Mutations in a minibinder designed against an Rhs protein

A tryptophan on a surface loop was the most distinctive residue of the site on the target, the type IV secretion protein Rhs from Enterobacterales. The 71-residue helical binder surrounded it and also lay along a second loop. All structures and binding outcomes here were computed, not measured.

Target sequence: MEQTTEIQEGITRPLTLGEVILARSIFGNSIIYNTVRVHCDSYLPFGLQASHTAMAPNGELWFRRALYRPDFSTTSINRQHIFIHELAHVWQYQHGMWVRSRGLFSWIADYTYRLDGKKRLKDYPMEQQASIIADYFYLKKRGYNEWLTKVGNIINFRGVTDKYITHKYEYTLSNFFKQR

Starting binder, the initial reference: MSSEEYREEIRELLEKFREIIEKLKKSGSESADEEIKDLIGAFAYQLIKSFRYLDPDDAKEVKDEFLKIVQ

Predicted complex (target, then binder):
């Protein structure tokens, strides 16, 4: 039986060992993990963060109690996908790519993307970068067939799906992998 | 949460956001302009992420209402 005790908001904690291991599988050493905090709380004042919207605007992870778990490494792949997506924003923050809130005025933060075999990760908009990383994490963890069933749902890829998709991701992420 | 429940939550949050922005504008505080800008940015970030769970017509309505609030 899943939990019956209501989690109280106001929690701030470091990443768990399991969460660090999970994150290292895709980010390697490119994140300074010991500075990352996970919150069960609203980042926005007055509780304005929606119950199912995760945020990472300041290099830390913010989940409302509906999404928050004490250890994301023991959760479903869907929740791990959300966790990795938000960690991609932590990675962006730590690498100076997230410069204040000014980038938030770009209303063309399309989270869906295609892979053309030519662009590298840095050539994509910031939200698409996080989608690419999280979708590749899913693909590696669950394989092509399961990944394919989730395109249009939690997987944000919108290009041609075929057995060579792993090669396209790895080309796109090649510089990201070299720098981790 | 159902798609309908999520849409209702987003609309409720948007209304609450509008009320808070109005209060900050009326406060006359010297720091209110920066608080308003920070809140607008963070709330917009949330709305962009929410559009993946809204059909296009709902997303457009939410976007248009947000823009009216922040004009």

The first mutant changed binder Glu9 to Met. The glutamate had lain against target Ala50 and Ser51 and hydrogen-bonded to the Ser51 side chain and backbone. Carrying this mutation, the binder formed a weaker predicted interaction than the reference. Methionine kept only the Ala50 contact, and the lost hydrogen bonds were the likely cost.

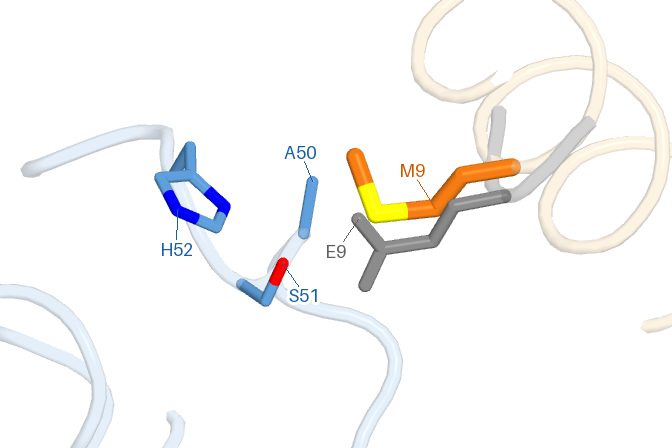
Binder Glu9 to Met near target Ala50, Ser51 and His52, with the old side chain gray, the new one orange and target residues blue. Dashes in these pictures mark polar contacts in a single prediction; the text goes by what most predictions agree on, which may be fewer bonds.

The next combined Glu9 to Asp with Leu67 to Phe, where leucine had grazed target Trp107. According to the prediction, the pair made the binder worse at holding the target. Phe67 rested on Trp107, but Asp9 kept only the bond to the Ser51 backbone, perhaps because it was too short for the rest.

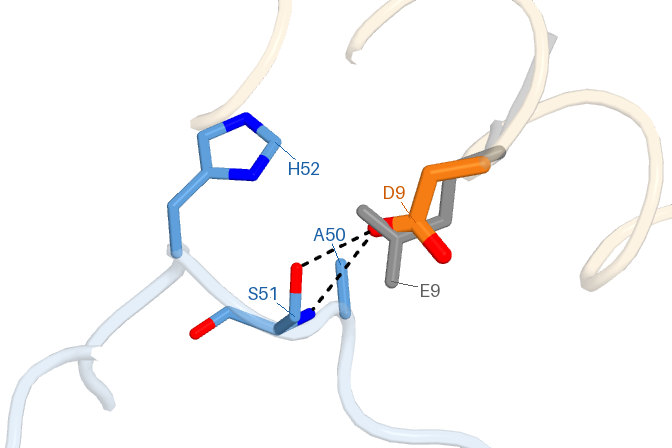
Binder Glu9 to Asp near target Ala50, Ser51 and His52.

Gly41 to Glu came with Phe66 to Tyr. The glycine had no consistent partner, and the phenylalanine had touched target Trp107. This mutant was predicted to enhance affinity and became the reference. Glu41 reached target Leu104 and binder Tyr45 gained target Pro57, while Tyr66 made no lasting contact. Wider coverage by the second helix may have helped, although neither mutation was tested alone.

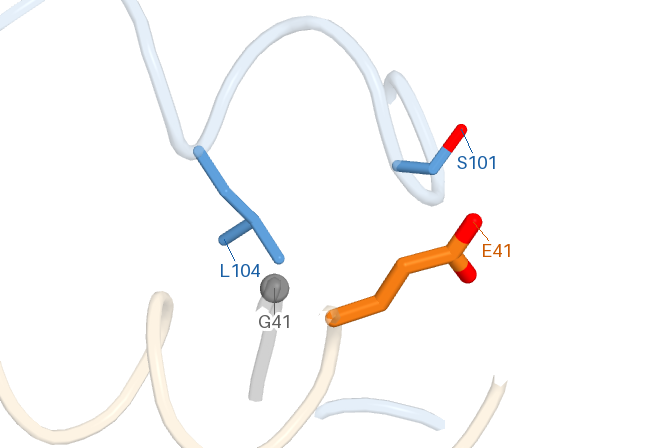
Binder Gly41 to Glu near target Ser101 and Leu104.

Phe17 to Trp was paired with Phe51 to Met. Phe17 had brushed target Leu48, and Phe51 had lain against target Trp107 and Ala109. The modelled interaction was far weaker than that of the reference. Trp17 added nothing, Met51 lost its hold, and binder Lys16 parted from target Phe46. Losing the aromatic ring beside Trp107 plausibly contributed.

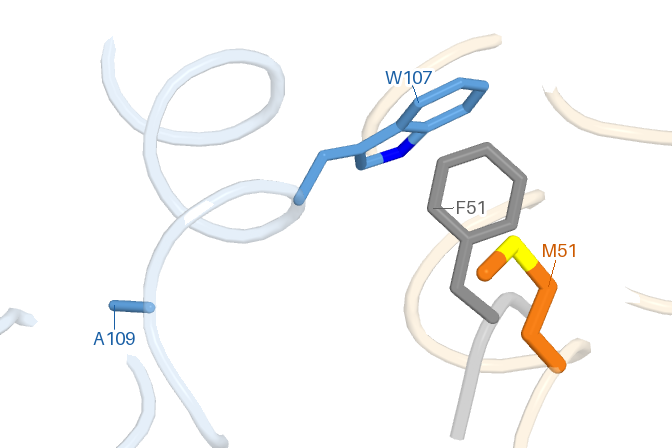
Binder Phe51 to Met near target Trp107 and Ala109.

Ala42 to Ser altered a residue nestled against target Tyr43 and Leu44. In the prediction, the binder held the target about as well as before, and the reference stood. Serine only skimmed these residues and Met55, while binder Asp38 gained a salt bridge to target Arg100, possibly offsetting the looser fit.

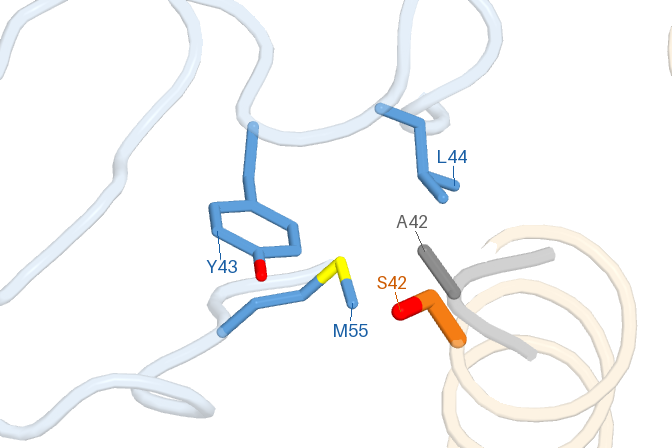
Binder Ala42 to Ser near target Tyr43, Leu44 and Met55.

Ala42 to Ile was then combined with Ile48 to Pro, where isoleucine had lightly touched target Leu104, Ile108, Ala109 and Tyr111. The pair was predicted to reduce affinity. Ile42 kept alanine's partners and Pro48 met the Trp107 loop, but binder Glu9 and Gln46 lost their packing with target Ala50. A proline within the helix, or extra bulk at 42, may have shifted the binder.

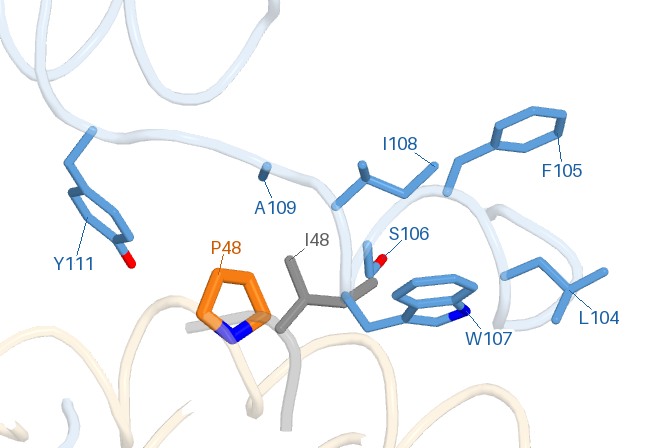
Binder Ile48 to Pro near target residues Leu104 to Ala109 and Tyr111.

Glu9 to Ala, at the partner of target Ser51, accompanied Ala59 to Phe, at a position with no regular contact. The computed interaction was much weaker than that of the reference. Phe59 reached target Trp107, but Ala9 touched nothing consistently, again suggesting that the Ser51 hydrogen bonds mattered.

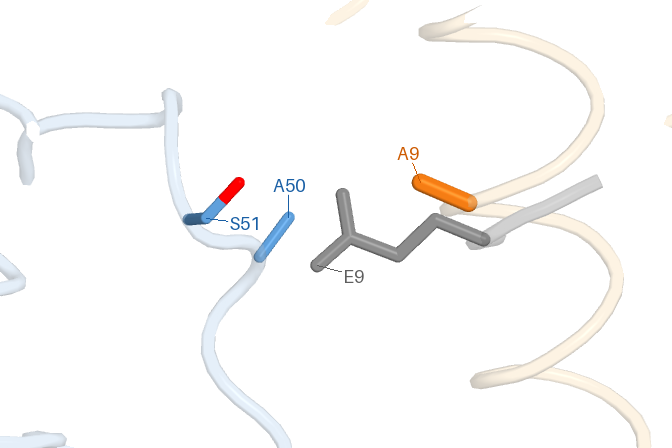
Binder Glu9 to Ala near target Ala50 and Ser51.

Ile48 to Met, at the edge of the tryptophan loop, came with Lys63 to Leu, where lysine had lain along target Trp107. According to the prediction, the binder became worse at holding the target. Met48 contacted Trp107 and Glu127, whereas Leu63 merely grazed Ile108. This exchange of contacts did not clearly explain the decline.

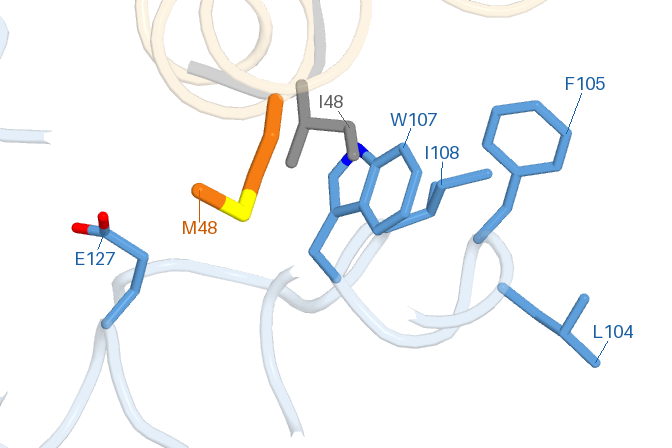
Binder Ile48 to Met near target Leu104, Phe105, Trp107, Ile108 and Glu127.

Tyr6 to Arg was combined with Ala42 to Gly. The tyrosine had hydrogen-bonded to target Thr53, and the alanine had sat against Tyr43 and Leu44. Predicted affinity rose, and this mutant became the reference. Arg6 lay against target His52, and Gly42 brushed Leu44 and Met55. Binder Ser50 took over bonding to Thr53, and binder Asp38 paired with target Arg100. Glycine may have let the helix settle differently, but its share could not be separated from arginine's.

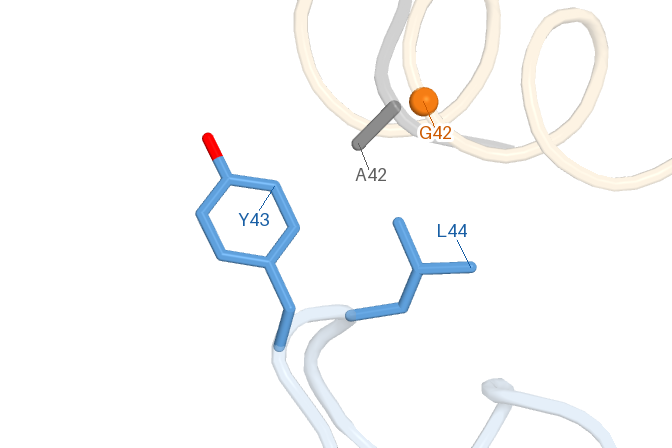
Binder Ala42 to Gly near target Tyr43 and Leu44.

Glu34 to Lys, at a position without a stable partner, accompanied Lys63 to Ala, beside target Trp107. The binder formed a weaker modelled interaction than the reference. Lys34 found no partner, and Ala63 only grazed target Phe105. The Asp38 salt bridge disappeared, as did the contacts of binder Tyr45 with Val99 and binder Phe51 with Trp107, suggesting a broader loosening.

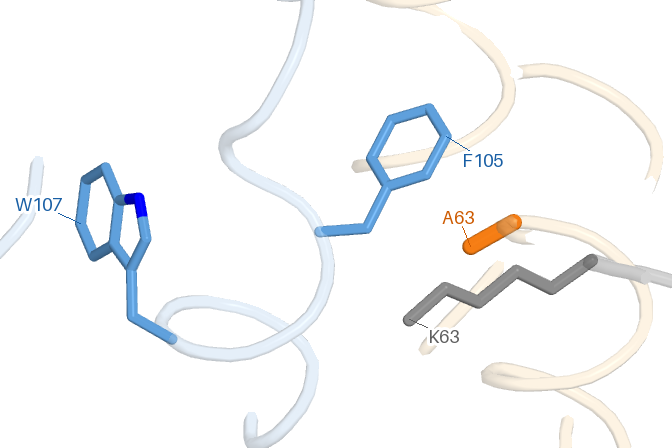
Binder Lys63 to Ala near target Phe105 and Trp107.

Lys49 to Glu reversed the charge of a residue that had touched target Thr53, hydrogen-bonded to the Ala54 backbone and formed a salt bridge with Glu86. In the prediction, the binder held the target better, and the mutant became the reference. Although close to the like-charged Glu86 and Glu127, Glu49 hydrogen-bonded to target His89 and paired with Arg102. Binder Arg52 gained a hydrogen bond to target His85, and Arg6 one to the His52 backbone. These bonds apparently outweighed the repulsion, which Arg52 may have eased by pairing with both target glutamates.

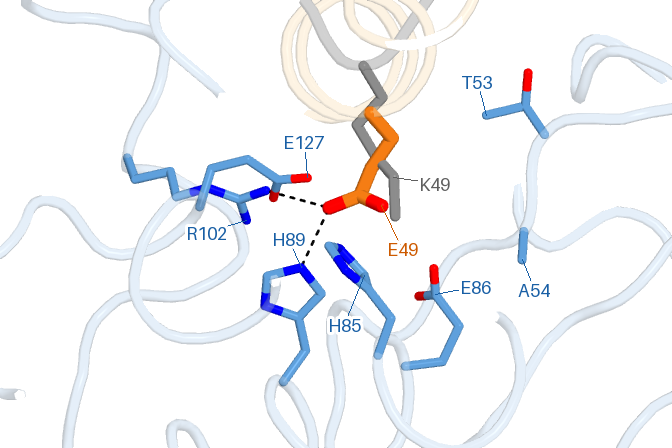
Binder Lys49 to Glu near target Thr53, Ala54, His85, Glu86, His89, Arg102 and Glu127.

Leu47 to Phe came with Tyr53 to Ala. The leucine had rested on target Trp107, and the tyrosine had skimmed Ile82. The pair was predicted to reduce affinity. Neither new residue held a contact, and binder Ala44 and Phe51 also left Trp107, as though the larger ring had disturbed the fit around it.

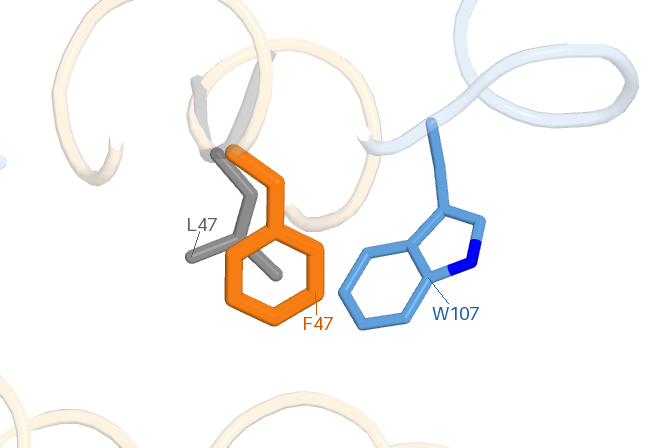
Binder Leu47 to Phe near target Trp107.

Arg52 to Ser was paired with Tyr66 to Phe. Besides engaging target His85, Glu86 and Glu127, the arginine had touched Tyr111, and the tyrosine by now contacted Trp107. The computed interaction was weaker than that of the reference. Phe66 stayed on Trp107, but Ser52 kept only Tyr111. The likely cost was the loss of arginine's bonds and of its positive charge among the glutamates.

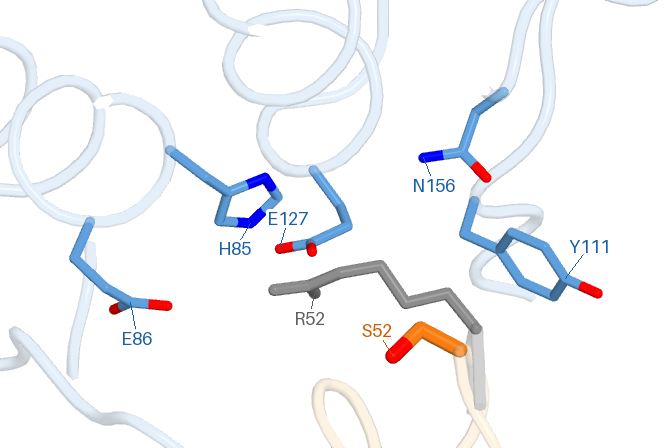
Binder Arg52 to Ser near target His85, Glu86, Tyr111, Glu127 and Asn156.

Ile48 to Ser accompanied Lys63 to Ala. The isoleucine had brushed target Arg102, Gly103 and Trp107, and the lysine had lain along Trp107. According to the prediction, the binder was about as good at holding the target, and the reference stood. Ala63 lost contact, while Ser48 hydrogen-bonded to Arg102. Either that bond compensated, or Lys63 contributed little.

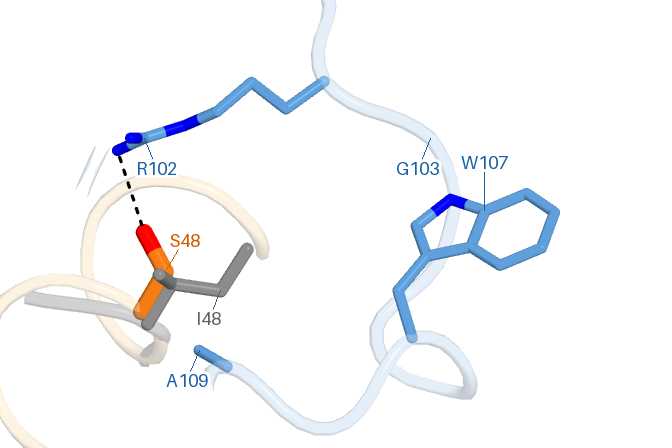
Binder Ile48 to Ser near target Arg102, Gly103, Trp107 and Ala109.

Ser50 to Ala, at the hydrogen-bond partner of target Thr53, came with Leu67 to Met, against Trp107. The pair was predicted to roughly preserve affinity and was not retained. Ala50 only grazed Thr53 and Met67 kept the tryptophan contact, suggesting that the hydrogen bond was dispensable.

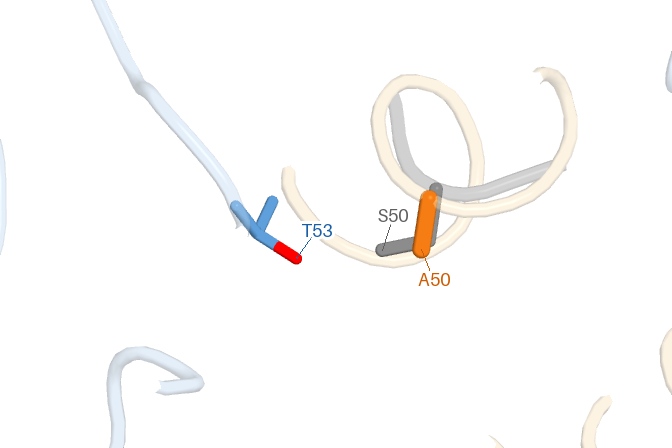
Binder Ser50 to Ala near target Thr53.

Ala44 to Leu was combined with Glu49 to Val. The alanine had touched target Trp107, and the glutamate had engaged His89 and Arg102. The modelled interaction was far weaker than that of the reference. Leu44 added a contact with target Leu104, but Val49 merely skimmed Thr53, Ala54 and Glu127. Placing a nonpolar group in this charged patch, and losing glutamate's bonds, probably contributed.

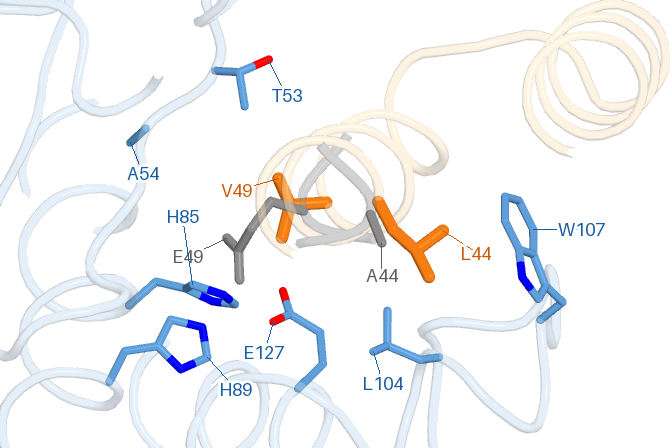
Binder Glu49 to Val and Ala44 to Leu near target Thr53, Ala54, His85, His89, Leu104, Trp107 and Glu127.

The best design thus carried Tyr6 to Arg, Gly41 to Glu, Ala42 to Gly, Lys49 to Glu and Phe66 to Tyr. It was predicted to bind far better than the starting design, with a confidently modelled interface.

Final binder: MSSEERREEIRELLEKFREIIEKLKKSGSESADEEIKDLIEGFAYQLIESFRYLDPDDAKEVKDEYLKIVQ

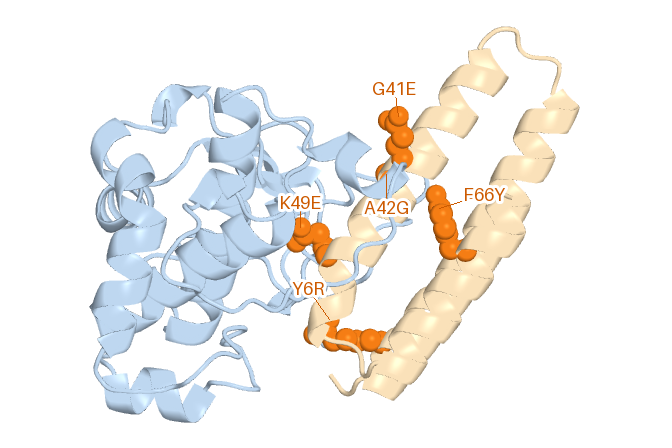
The final complex, with the target pale blue, the binder pale orange and side chains that differ from the start as orange spheres.

The predictions favored a binder that engaged three regions. Along the target loop from Leu44 to Met55, they favored Glu9 for bonding to Ser51, Arg6 beside His52 and a small residue at 42. Binder Gln46 bonded to this loop's backbone, while the nonpolar Leu13, Phe17 and Ile20 covered target Leu48. Around target Trp107, they favored keeping Ala44, Leu47 and the aromatic Phe51, with some latitude at 63 and 67. In the charged region, they favored Glu49 facing target His89 and Arg102, Arg52 facing His85, Glu86 and Glu127, and Glu41 within reach of Arg100, with Tyr45 lying against Met55 and Pro57.

The mutations to avoid, mostly judged in pairs, were shorter or nonpolar residues at 9, valine at 49, serine at 52, proline at 48, a ring at 47 and loss of the ring at 51. New contacts with Trp107 did not raise predicted affinity in mutants that lost bonds or packing elsewhere.